User: How does a small helical protein grip a surface where greasy and aromatic side chains are interspersed with polar and acidic ones? That is the problem at this site on an IS110 family transposase from Lactobacillaceae, here paired with an 83-residue minibinder.

The target sequence, possibly a single domain, is: MNLYLGIDVGKNKLDFCALDSDQRCCFQGETTNDLNGAIKIKQTVLTETQTHHYEKITAGMEATSVYNFHPMTFLAEDSELQALGLSVITINPYTSHHFSQLFNDGKTDAIDAKQLADLLRVETTRNLQSNF

The starting binder is: PTAKEVAKKLLEAEGDPKKLAEIKDDLQEMLKEGRYKNVYDLGRDVSKELFRQIKKAGAPNVHEVFWELQTKLNELLEEIESQ

Backbone model:
Amino acid sequence: MNLYLGIDVGKNKLDFCALDSDQRCCFQGETTNDLNGAIKIKQTVLTETQTHHYEKITAGMEATSVYNFHPMTFLAEDSELQALGLSVITINPYTSHHFSQLFNDGKTDAIDAKQLADLLRVETTRNLQSNF
Amino acid sequence: PTAKEVAKKLLEAEGDPKKLAEIKDDLQEMLKEGRYKNVYDLGRDVSKELFRQIKKAGAPNVHEVFWELQTKLNELLEEIESQ
Repeated sequence: MNLYLGIDVGKNKLDFCALDSDQRCCFQGETTNDLNGAIKIKQTVLTETQTHHYEKITAGMEATSVYNFHPMTFLAEDSELQALGLSVITINPYTSHHFSQLFNDGKTDAIDAKQLADLLRVETTRNLQSNF
Repeated sequence: PTAKEVAKKLLEAEGDPKKLAEIKDDLQEMLKEGRYKNVYDLGRDVSKELFRQIKKAGAPNVHEVFWELQTKLNELLEEIESQ
């Protein structure tokens, strides 16, 4: 059983959603794009792992802007999350746009946190593999 | 300059505007050399080195120090992108 954490990064906001291997929503939320927000995402992961064992936890976000660097590096370099087997990857914006178009009625081309998590779940590692 | 060297300079700058301007020049030179495809790839490498060096320095408030210095790095990178 694996956990897939999608993070939709804005300048001031982080939206997050985690799906398991069976596409069940394990948690979701939104927070600020700052230190407190990154800590909240970490704590939410830690709390989830108290009730379920995951062989692998993959977090992902689009490779789009400087606003990614803090949450991305915070999660990737945190010792407690590393001990849980959490890895961070960046998602090619072309790949995420293509994936979001499969689920949008042409109303918007923005991918959300749940779609990012689902992309991590179904995507081959070769297209997403940009280990942080 | 390397990402490791730029991260060290950023850690040691203590917010000094003159030192931050020198770091910006280093970042621009690194992009000019062609080692990085774009500002995103450069910023990613510097951010990783920055966190690792803060942690190695033994600061009791690693996450707070990282937030402050990463914010300064983002400002420099945004200035470079706007050029």

Model: The binder has to cover nonpolar surface without leaving polar groups buried and unpartnered. It lays its third and fourth helices against a helical stretch of the target and the neighboring loops. Every structure and outcome here comes from computation, and none from a lab measurement. Each mutant is compared with the working design, the best one so far.

User: Binder F66, on helix 4, packs against target H70 and T73. What does F66L do?

Model: Predicted binding is much weaker. Leucine keeps T73 but loses H70, and contacts from binder R44, K48 and R52 also drop away. The broad ring probably fills space that a smaller hydrophobic side chain cannot.

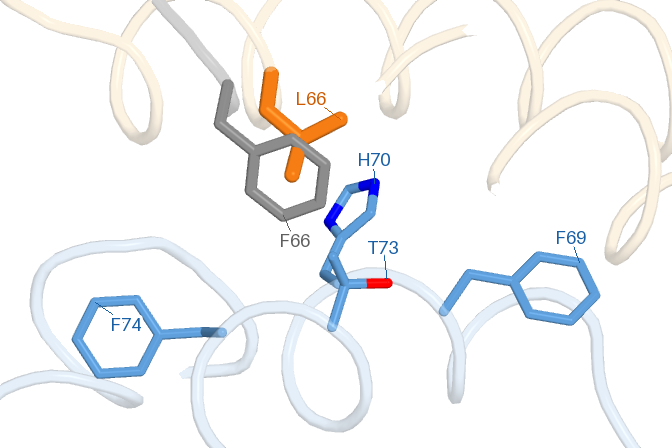
F66L beside target H70 and T73, with the old side chain gray, the new one orange and target residues blue. Here and below, any dashes link polar atoms that lie close in one sampled model; the text goes by what most predictions agree on, which may be fewer bonds.

User: On helix 3, binder F51 rests on target T73 and E77. How about F51K?

Model: This substitution is predicted to be very harmful. Lysine touches the same residues, and binder K55 gains a salt bridge to E77, but binder R44 and R52 lose some packing. A nearby acid apparently does not make a flexible, charged chain a good replacement for a ring.

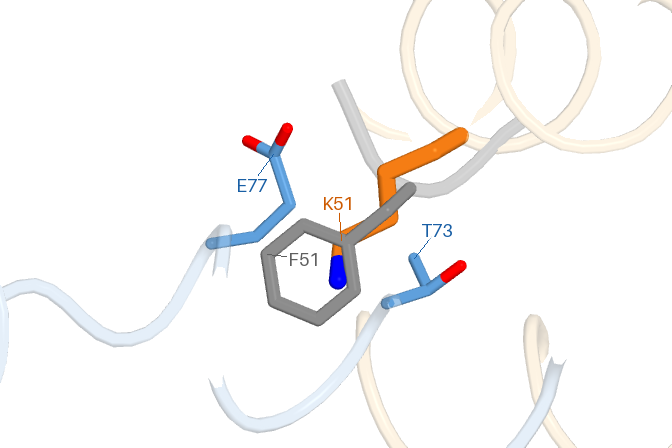
F51K with target T73 and E77.

User: Binder W67, on helix 4, covers target D34, L35 and H70. What happens with W67R?

Model: Computed binding goes down. Arginine hydrogen-bonds to target H70 and the backbone of N33, but lets go of L35. Binder R52 and K55 lose their target contacts too. The new hydrogen bonds seem not to repay the loss of tryptophan's wide nonpolar face.

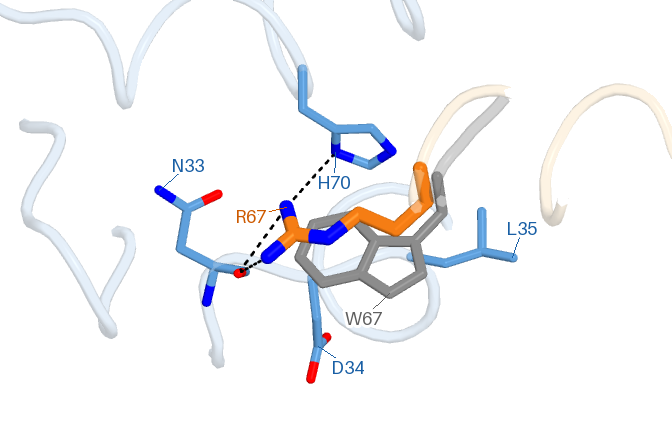
W67R with target N33, D34, L35 and H70.

User: Binder R44, on helix 3, lies against target M72 and F132. And R44K?

Model: It is predicted to be harmless, with no real gain, so arginine stays. Lysine packs on target F69 instead, while binder Y40 picks up a hydrogen bond to target N68. Another long side chain evidently serves about as well.

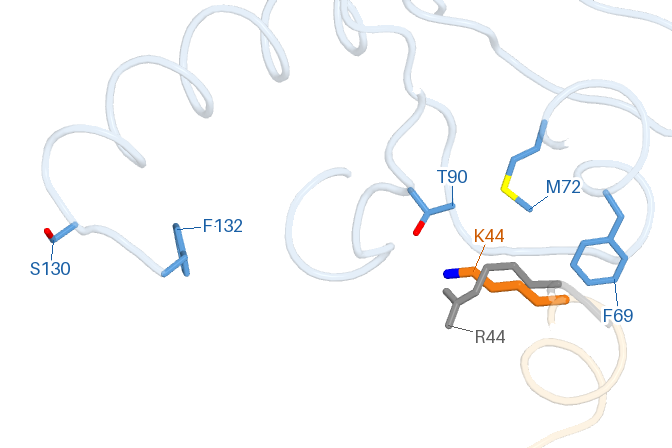
R44K with target F69, M72 and F132.

User: One turn along, binder K48 packs on target F132 and hydrogen-bonds to its backbone. What about K48W?

Model: Predicted binding is about the same, and the substitution is not kept. Tryptophan trades F132 for target E77. Among other shifts, binder R44 and S47 settle on target F69, and binder E78 forms a salt bridge with target K11. The hydrogen bond to F132 looks dispensable.

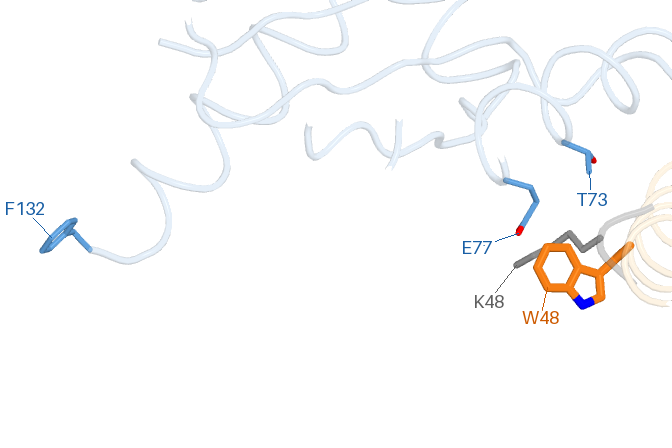
K48W with target T73, E77 and F132.

User: Binder E64, on helix 4, packs against target L35. How does E64K fare?

Model: The mutant is expected to be a stronger binder and becomes the working design. Lysine hardly reaches L35, so direct contact does not explain the gain. Binder R44 moves from target M72 and F132 to F69, S47 joins it, and Y40 hydrogen-bonds to target N68, though similar shifts appear in mutants that gain nothing. The charge reversal may suit a site bearing acids such as D34 and E77.

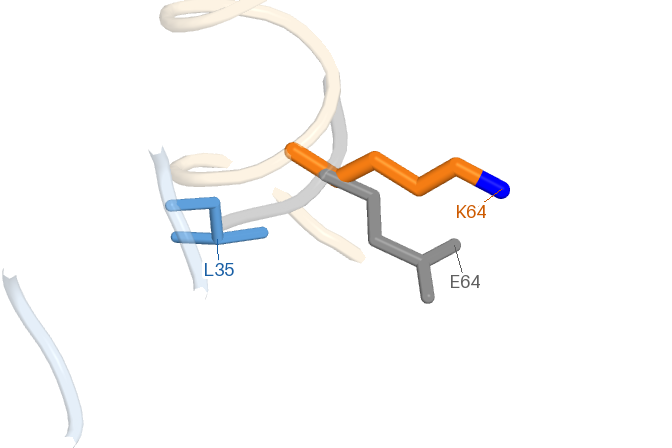
E64K with target L35.

User: Binder Q70, on helix 4, sits against target F69 and H70. What comes of Q70L?

Model: Computed binding falls sharply. Leucine touches the same two residues, so the contacts offer no explanation. Perhaps glutamine's polar tip or unbranched stem fits better beside the histidine.

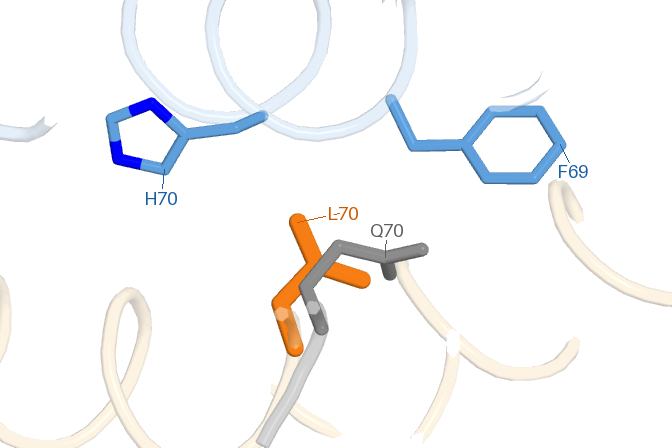
Q70L with target F69 and H70.

User: Binder V39, on helix 3, makes no consistent contact with the target. What does V39Y do?

Model: It leaves predicted binding essentially unchanged, and valine stays. Tyrosine does reach target V66, but this extra contact at the rim seems to add little.

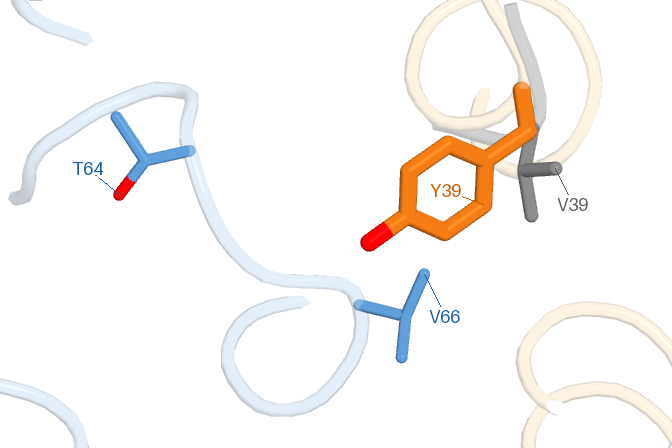
V39Y with target T64 and V66.

User: In the working design, binder R44 packs on target F69. What about R44N?

Model: That mutant is expected to be a weaker binder. Asparagine still touches F69, but its short, polar side chain probably offers the ring less nonpolar surface than the long stem of arginine or lysine.

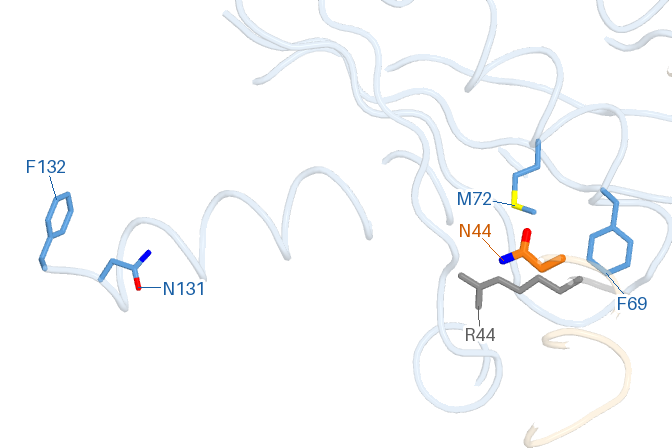
R44N with target F69, M72 and F132.

User: Binder H63, on helix 4, now touches target F74 and E77. How does H63M turn out?

Model: Computed binding goes up, and the working design now carries H63M along with E64K. Methionine packs on F74 and no longer on E77. A flexible, nonpolar chain plausibly fits the phenylalanine better than a polar imidazole does.

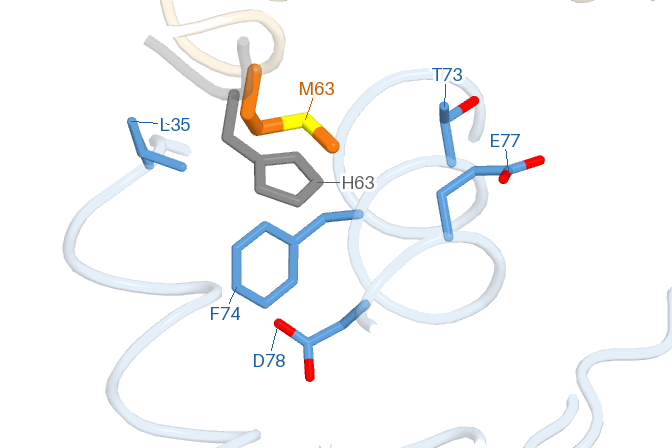
H63M with target F74 and E77.

User: Binder Y40, on helix 3, spreads over target A63, T64, S65, N68 and F69, with a hydrogen bond to N68. What happens with Y40T?

Model: The substitution is predicted to be harmful. Threonine packs only on S65, and the hydrogen bond is gone. It is probably too short to span this loop and the adjoining helix.

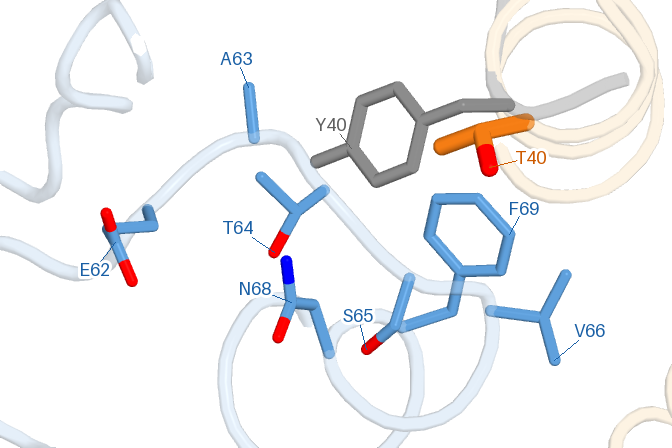
Y40T with target A63, T64, S65, N68 and F69.

User: Binder G43, also on helix 3, just grazes target F69. And G43F?

Model: Predicted binding is far weaker. The model cannot place this mutant on the target with confidence, so its contacts cannot be read. Most likely the gap is too narrow for a ring.

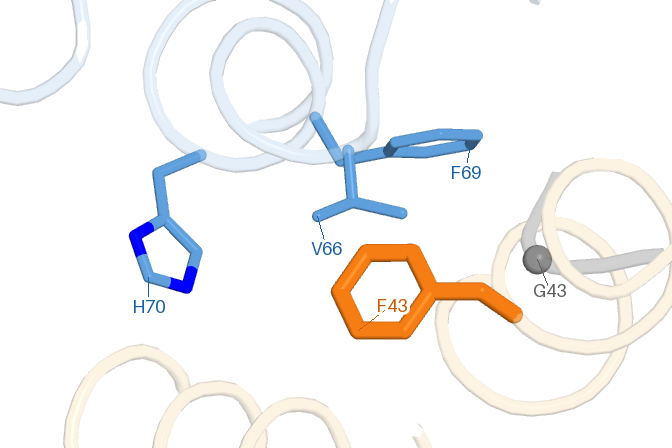
G43F with target V66, F69 and H70.

User: What does G43A do at that same spot by target F69?

Model: Computed binding holds about level, so glycine stays. Alanine packs on F69, while binder F66 loses target H70 and binder L77 loses target V66. A methyl group seems to fit, perhaps by nudging helix 4 aside.

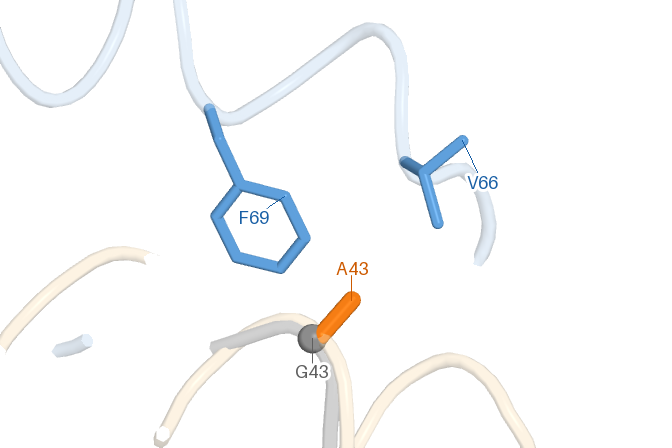
G43A with target V66 and F69.

User: And G43W, again replacing the glycine that brushes target F69?

Model: This mutant is expected to be a much weaker binder. As with phenylalanine, no reliable arrangement of the complex emerges. The series suggests a size limit where helix 3 passes over F69.

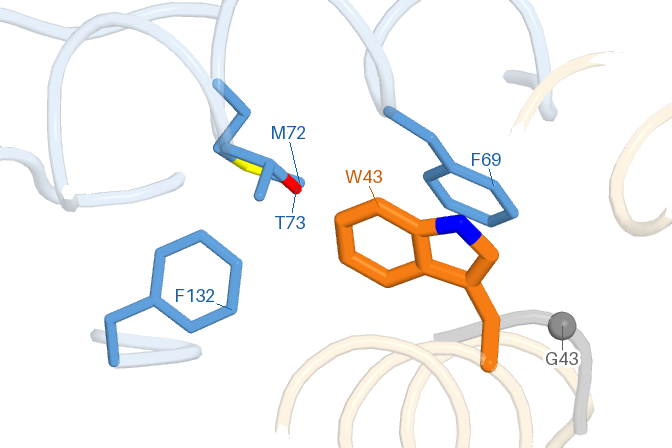
G43W with target F69, M72 and T73.

User: Binder Y40 still covers target A63 through S65, N68 and F69. How about Y40S?

Model: Computed binding drops. Serine only skims A63, S65 and F69. Like threonine, it keeps a hydroxyl but loses the hydrogen bond to N68, which suggests that tyrosine's ring supplies both packing and reach.

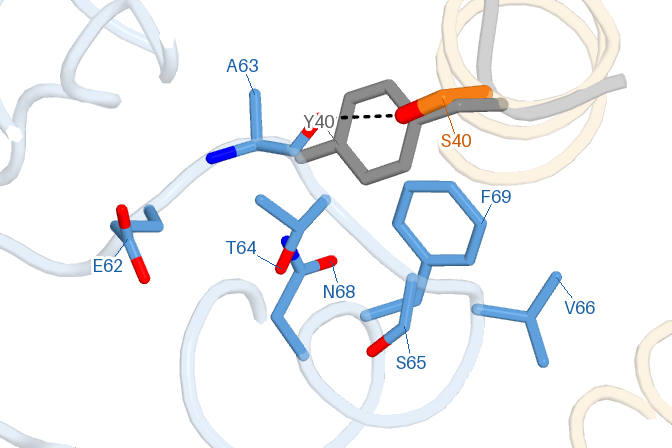
Y40S with target A63, S65, N68 and F69.

User: Binder F51 remains on target T73 and E77. What does F51E do?

Model: It is predicted to be severely harmful. Glutamate keeps both contacts but sets its negative charge close to E77. Binder K55 gains a salt bridge to E77, and binder Y40 slips off target T64. Repulsion may contribute, but lysine also fares badly here, so losing the nonpolar ring is the likelier common cause.

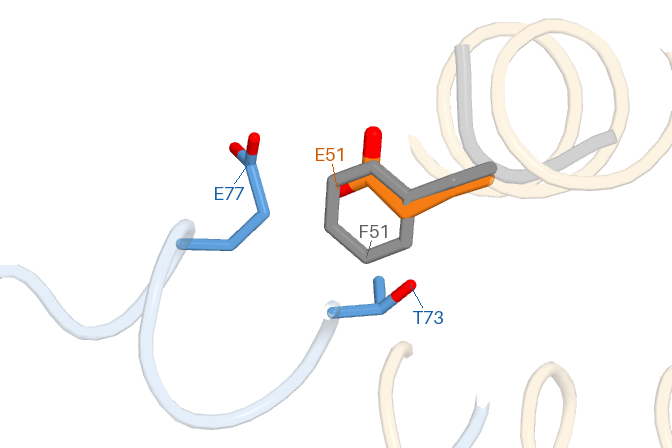
F51E with target T73 and E77.

User: Binder R44 still leans on target F69. What about R44Y?

Model: Predicted binding barely moves, and arginine is retained. Tyrosine packs on target F69, M72 and F132 and hydrogen-bonds to the backbone of N131, yet these extra contacts bring no clear benefit. With lysine tolerated and asparagine harmful, side-chain size appears to matter more than charge.

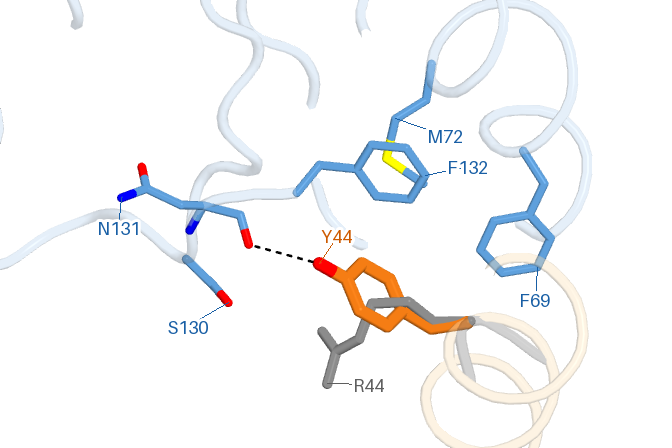
R44Y with target F69, M72, N131 and F132.

User: Binder Q70 still meets target F69 and H70. How does Q70L fare now that H63M is present?

Model: Predicted binding is again weaker, though the drop is less severe. Leucine keeps both neighbors, but binder F66 loses target H70 and binder L77 loses target V66. Its branched shape may disturb how helix 4 sits. Glutamine is favored in both backgrounds.

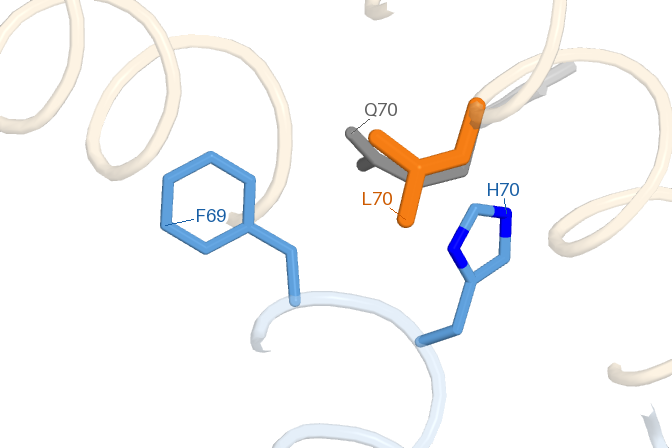
Q70L in the design carrying H63M, with target F69 and H70.

User: Which design comes out best overall?

Model: The one carrying E64K and H63M. It is expected to be a much stronger binder than the starting design, and its interface is modelled with confidence.

Its sequence is: PTAKEVAKKLLEAEGDPKKLAEIKDDLQEMLKEGRYKNVYDLGRDVSKELFRQIKKAGAPNVMKVFWELQTKLNELLEEIESQ

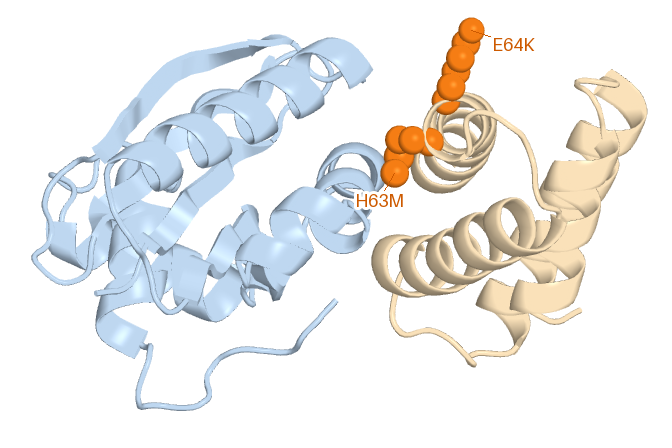
The whole final complex, with the target pale blue, the binder pale orange and the side chains that differ from the start as orange spheres.

User: So what does this target want from a binder?

Model: The predictions favor an aromatic framework, with binder Y40 across target A63 to S65, N68 and F69, binder F51 on target T73 and E77, binder F66 on target H70 and T73, and binder W67 over target D34, L35, A38, H70 and F74. They also favor methionine at binder position 63 against target F74, lysine over glutamate at 64, and glutamine over leucine at 70.

Binder position 43 does best with glycine or alanine, and 44 with a long or large side chain, while 39 and 48 tolerate the aromatic residues tried. In the final model, binder T71, N74 and E78 hydrogen-bond to target H70, the V66 backbone and Y67, respectively, and binder L77 packs on V66, but no substitution tests these positions.

The predictions argue against shrinking the framework aromatics or swapping them for charged residues, crowding position 43 with a ring, and assuming that an added contact means a better design.